Student: The target is a helix-turn-helix type 11 domain-containing protein from Candidatus Nanohaloarchaea: MNQILNPTIEKIMDVLLDHPNVGYSKKELAEAAGISRSALYNSWETLEENKIVREKKKYGGTTLYRLNPDSDLVNHLGKIIDSEITAEKKEIEA
The starting nanobody is: QVQLAESGGGLVQAGGSLRLSCAASGRRSRLDAMGWFRQAPGKERDFVAGIITIFENEYYADSVKGRFTITRDNYKNTLYLQMDSLKPEDTAVYYCKGLSLNLRSGRLTDVWGQGTLVTVSS

A model of the two together, with the target as the first chain:
Amino acid sequence: MNQILNPTIEKIMDVLLDHPNVGYSKKELAEAAGISRSALYNSWETLEENKIVREKKKYGGTTLYRLNPDSDLVNHLGKIIDSEITAEKKEIEA
Amino acid sequence: QVQLAESGGGLVQAGGSLRLSCAASGRRSRLDAMGWFRQAPGKERDFVAGIITIFENEYYADSVKGRFTITRDNYKNTLYLQMDSLKPEDTAVYYCKGLSLNLRSGRLTDVWGQGTLVTVSS
């Protein structure tokens, strides 16, 4: 996780994690993350290599991308959160 | 930082329904999970229901399963708790809780609302 995270990637991931079912063009994702389009493009290979994004829909000449819920990285984040909620539930029932 | 504000509490007869709302606000308002807890007088705070943003997994305490429904409005970053078939033992102050995961450290940070009172009369 820390080897791929830089401030730009963190901003992109904040958008994707907050809106996991929303599809973005690259332009829209840069705008939502508050970064330049150049910064997004420079980060794109990292996002793809770590399978953080996936194609949601092609519409004309534009591809929409979303958070990839099946990536190992996203699943790891989800497991951390799930473990906390499960522990909170089990503490009450024990 | 993130602030949570509950609403929708009140007095209701047994068998009735209420819908609680929890609005999240603040500049860094990404919440990776949200949930409801309740505290009856003289008792410890108990888990009621929770939801994970990424996978939308829903969790319920056994005592409320089938009667309560947790939902989240991603657009408004608002959490809801629909409470049906209410019983006097559901009487408590209901608190909204948010969890935020720090991507760099892996640390979870929580935030609590101020609570909203639900009273279920027999």
How does it sit?

Tutor: Its CDR loops cover the target's helical residues Leu17, Leu77, Ile81 and Ile85, while its arginines pair with target Glu10, Asp14 and Asp18. All structures and outcomes here are predictions, which real binding may not follow.

Student: Binder Phe55 touches target Val74, Asn75 and Gly78, Tyr59 touches target Asp82 and Ile85, and Arg104 target Asn2 and Glu10. Will the F55I, Y59W, R104F mutant bind worse?

Tutor: Yes, far worse, as predicted. No reliable pose emerges. Losing the Glu10 salt bridge may contribute.

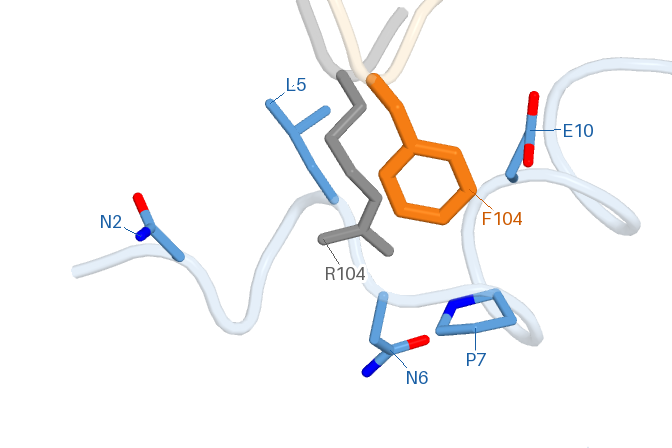
R104F near target Asn2 and Glu10, with the old side chain gray, the new orange and target residues blue. These views use one predicted model apiece and draw its polar contacts as dashes; the text counts only contacts that most of the models share.

Student: Suppose the parent acquires T53V, L101I and L103F. Thr53 touches target Pro20, and the leucines cover target Met13, Leu17, Leu77 and Ile81. Which way does binding move?

Tutor: Downward, most likely. The pose is uncertain, but that hydrophobic patch may be sensitive to shape.

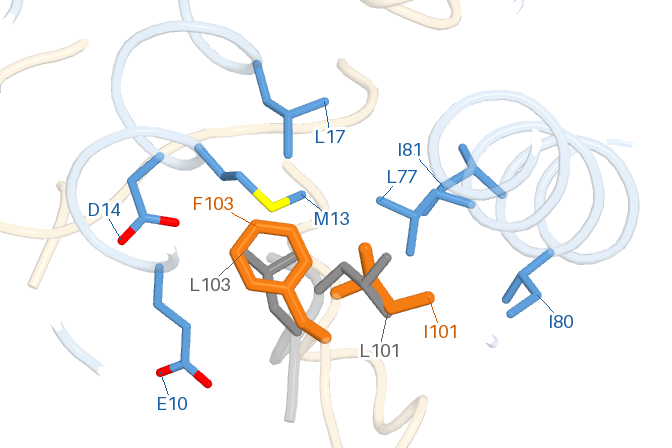
L103F and L101I near target Met13, Leu17 and Leu77.

Student: Imagine only G106L, where glycine grazes target Ile80. How does affinity compare?

Tutor: Predicted affinity is higher. Leucine rests against Ile80, probably burying surface that glycine leaves exposed. This becomes the parent.

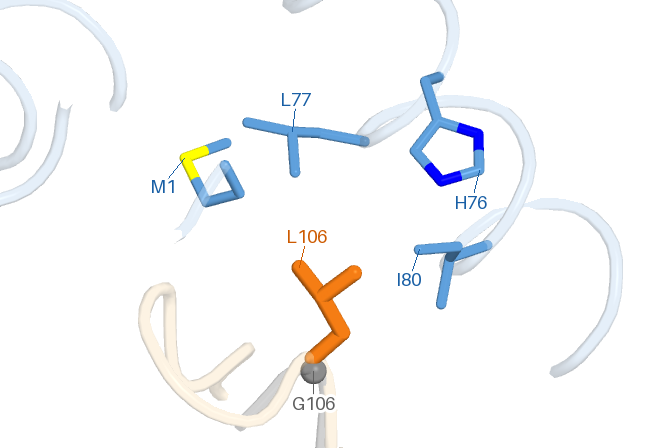
G106L near target Ile80.

Student: Binder Arg30 touches target Leu17 and Asp18 and pairs with Asp14. Leu31 grazes that Asp18, and Leu108 meets target Ile80 and Glu84. Will R30P, L31F and L108A weaken binding?

Tutor: Yes, greatly, in the prediction. There is no dependable pose, though losing arginine's charge and leucine's bulk could both matter.

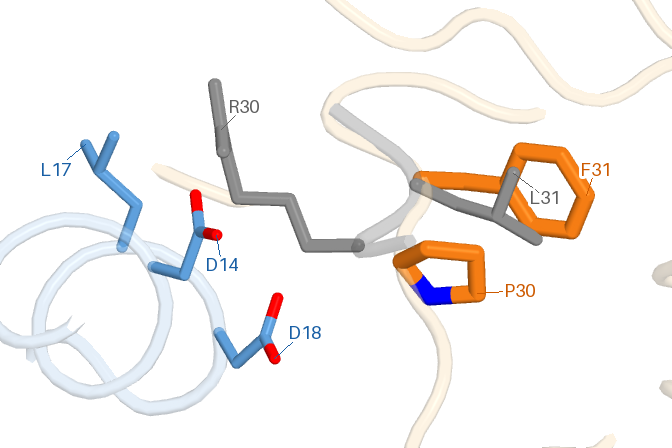
R30P and L31F near target Asp14, Leu17 and Asp18.

Student: Where would I51V, L103R and L108F move binding? Ile51 brushes target Ile85, Leu103 covers target Met13, Leu17 and Leu77, and Leu108 target Ile80 and Glu84.

Tutor: Sharply downward, most likely. The pose is unresolved, but burying arginine among hydrophobic residues is plausibly costly.

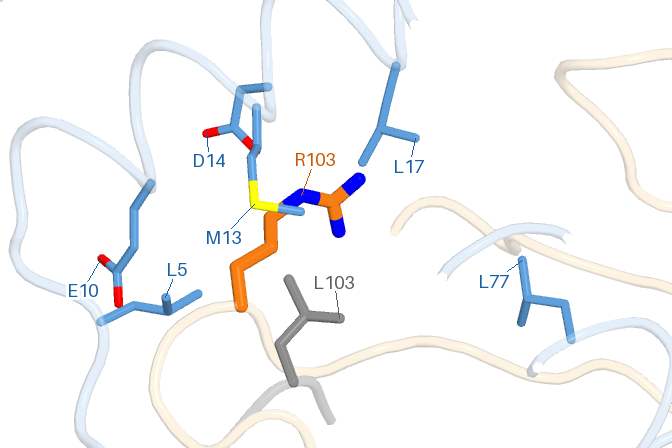
L103R near target Met13, Leu17 and Leu77.

Student: Picture D32N, I51L and L101M. Asp32 touches target Ile81, Ile51 brushes target Ile85, and Leu101 meets target Leu77 and Ile81. How does affinity compare?

Tutor: It is predicted to be far lower. Asn32 and Met101 keep those contacts, while Thr53 loses target Pro20 and Leu103 loses target Leu77. That hardly explains so large a drop.

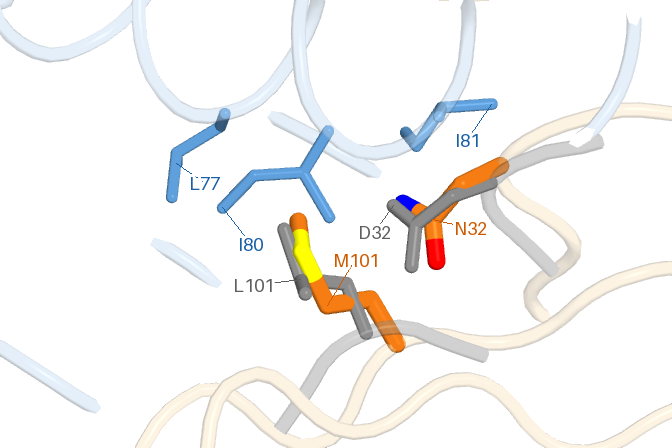
L101M and D32N near target Leu77 and Ile81.

Student: Will the L31Y, I52N, S100R mutant bind worse? Leu31 grazes target Asp18, Ile52 lies against target Ile81, Asp82 and Ile85, and Ser100 has no steady partner.

Tutor: No, it is predicted to bind better, and becomes the parent. Asn52 hydrogen-bonds to target Asp82 and the Gly78 backbone, Arg100 pairs with target Asp14, and Tyr31 still only grazes. The new polar bonds probably help, though no mutation is isolated.

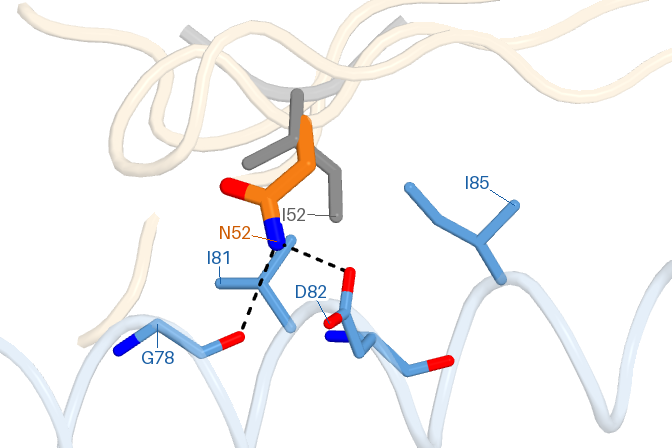
I52N near target Gly78, Ile81 and Asp82.

Student: Suppose we add K97N, L106Y and L108M, where the old residues meet target Glu88, Ile80 and Glu84 respectively. Which way does binding go?

Tutor: Downward, in the model. Tyr106 adds target His76, and Met108 target Ile80 and Ile81, but Asn97 loses the salt bridge, which may outweigh the extra packing.

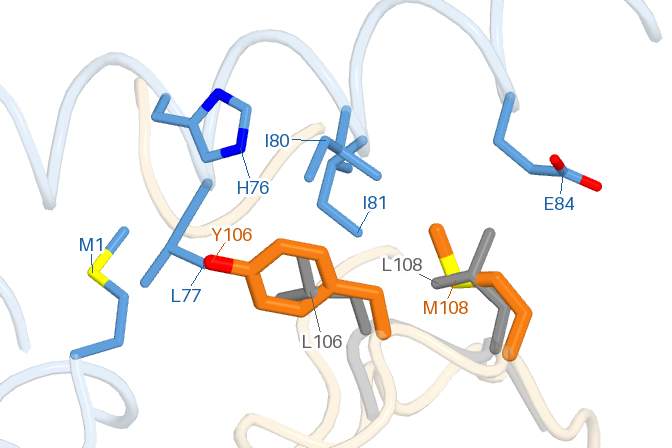
L106Y and L108M near target His76, Ile80 and Glu84.

Student: Imagine F55W alone. Phe55 now lies along target Asn75, Gly78, Lys79 and Asp82. How does affinity compare?

Tutor: Expected affinity is roughly unchanged. Trp55 hydrogen-bonds to Asn75, but binder Asn52 and Asn57 lose their bonds to Asp82, perhaps an even trade. The parent stays.

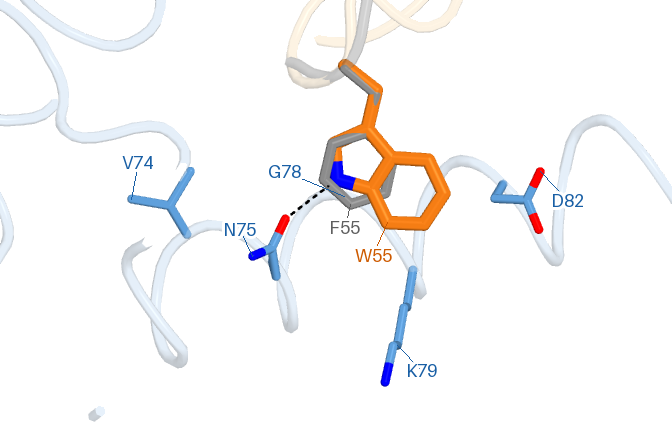
F55W near target Asn75, Gly78 and Asp82.

Student: Binder Tyr31 only skims target Asp18. Will Y31Q bind worse?

Tutor: No, about equally, by prediction. Gln31 makes no lasting contact, suggesting this position contributes little. Tyrosine stays.

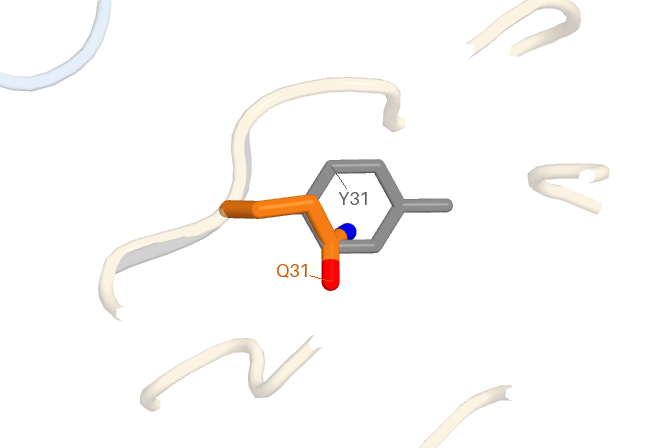
Y31Q, with no target residue close enough to draw.

Student: Where would M34L, F55W and L108P take binding? Met34 has no steady contact, Phe55 lies by target Asn75 and Gly78, and Leu108 touches target Glu84.

Tutor: Probably nowhere; the prediction is flat and the parent stays. Trp55 repeats its hydrogen-bond trade, Leu34 remains unengaged, and Pro108 keeps Glu84.

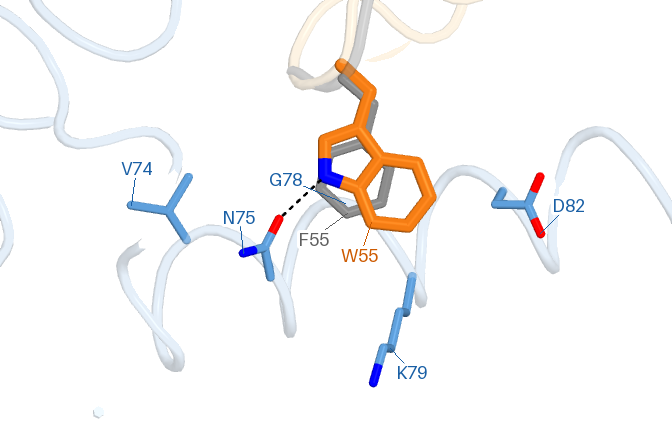
F55W near target Asn75, Lys79 and Asp82.

Student: Picture R30V, F55K and R104K. The arginines pair with target Asp14 and Glu10, and Phe55 covers target Gly78 and its neighbours. How does affinity compare?

Tutor: Far lower, as modelled. Both salt bridges vanish, as does binder Arg72's with target Asp18. Lys55 swaps packing for hydrogen bonds to target Asn75 and the Pro69 backbone, apparently poor compensation.

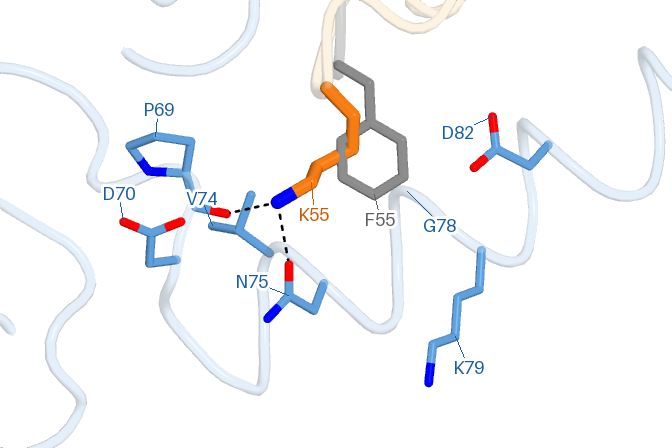
F55K near target Pro69, Asn75 and Gly78.

Student: Binder Tyr59 hydrogen-bonds to target Asp82 and touches Ile85. Will Y59R bind worse?

Tutor: Yes, worse, in the prediction. Arginine keeps Ile85 but loses Asp82 despite their opposite charges, and binder Phe47 loses target Lys89 and Ile92. Tyrosine's geometry seems to matter.

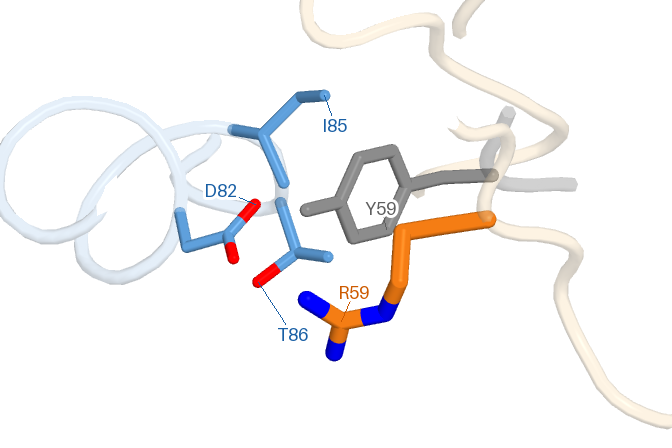
Y59R near target Asp82 and Ile85.

Student: If the parent acquires A33P, where alanine touches target Ile85, which way does binding move?

Tutor: Downward, most likely. Proline loses that contact, and binder Arg30 and Asp32 lose packing too, perhaps because its ring distorts CDR1.

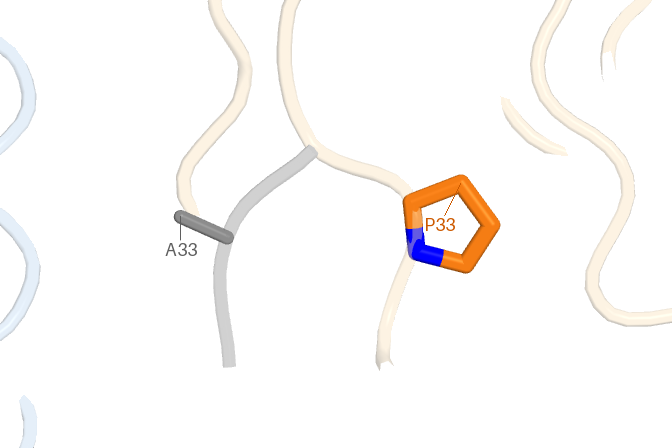
A33P, with the old binder laid onto the new pose and no target residue close enough to draw.

Student: Imagine S29P, T53V and L108P. Ser29 has no stable contact, Thr53 skims target Leu17 and Pro20, and Leu108 meets target Glu84. How does affinity compare?

Tutor: Predicted affinity is higher, so all three carry forward. Val53 settles against Pro20, Pro108 keeps Glu84, and Pro29 stays unengaged. Better packing or stiffer loops could help, but their shares are unknown.

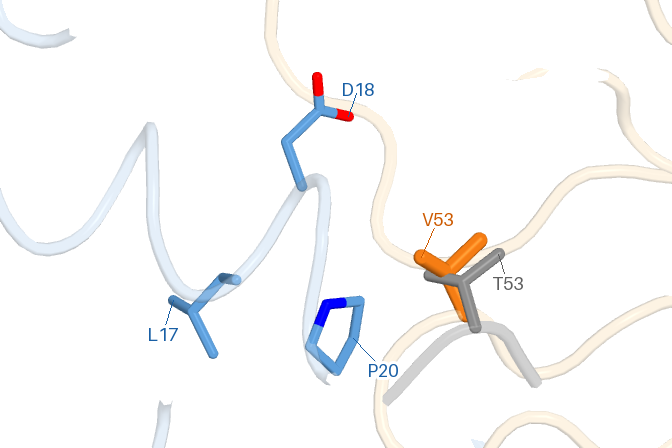
T53V near target Leu17 and Pro20.

Student: Will V53F, I54S and F55Q weaken binding? Val53 touches target Pro20, Ile54 target Leu17, Leu77 and Gly78, and Phe55 the target helix around Gly78.

Tutor: Yes, severely, in the model. The pose shifts, Phe53 loses Pro20, Ser54 hardly reaches the target, and Gln55 keeps only Gly78. CDR2 seems to lose its hydrophobic fit.

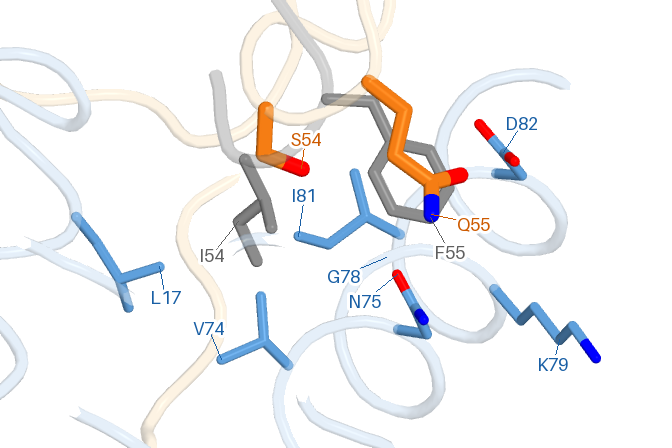
F55Q and I54S near target Leu17, Gly78 and Ile81.

Student: Suppose the parent gains R30L, I51F and L103G. Arg30 meets target Asp14, Leu17 and Asp18, Ile51 brushes target Ile85, and Leu103 covers target Met13 and Leu17. Where does binding go?

Tutor: Steeply downward, by prediction. Leu30 keeps only Asp18, Phe51 adds nothing, and Gly103 merely skims target Leu5. The missing salt bridge and packing probably both count.

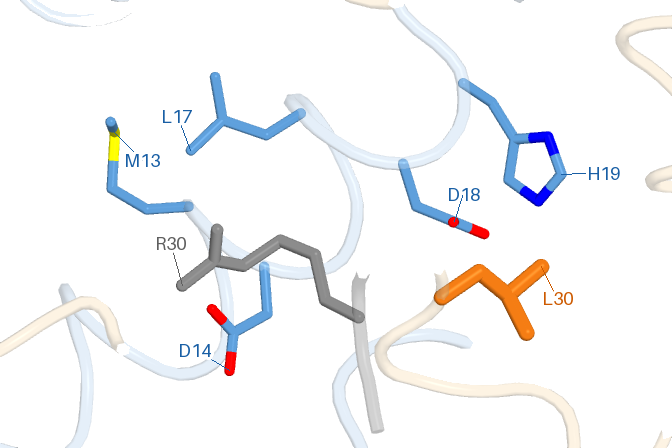
R30L near target Asp14, Leu17 and Asp18.

Student: Which design comes out best?

Tutor: The one with S29P, L31Y, I52N, T53V, S100R, G106L and L108P, predicted to bind far better than the start: QVQLAESGGGLVQAGGSLRLSCAASGRRPRYDAMGWFRQAPGKERDFVAGINVIFENEYYADSVKGRFTITRDNYKNTLYLQMDSLKPEDTAVYYCKGLRLNLRSLRPTDVWGQGTLVTVSS

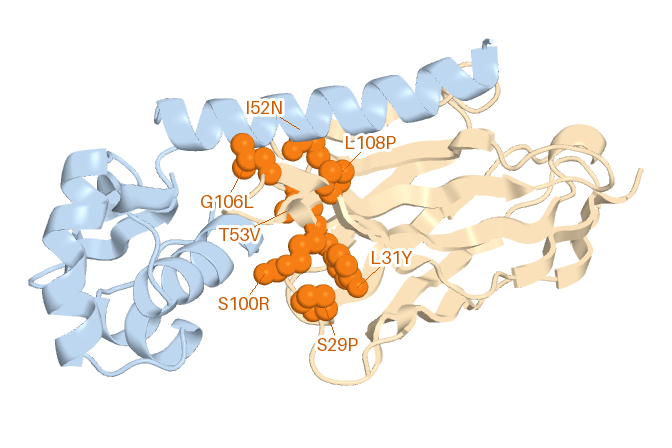
The final complex, target pale blue and binder pale orange, with mutated side chains as orange spheres.

Student: What does this target want from a binder?

Tutor: The predictions favor hydrophobic packing bordered by positive charge. That means aliphatic side chains at binder positions 53, 54, 101, 103 and 106, and an aromatic at 55. Binder Arg30, Arg72, Arg100 and Arg104 meet the target's acidic Glu10, Asp14 and Asp18, while Lys97 meets target Glu88. Target Asp82 suits the neutral hydrogen-bond donors Asn52 and Tyr59.

They disfavor proline at binder position 33, arginine at 59, and removing salt bridges or hydrophobic contacts, though these last lessons come from combined mutations.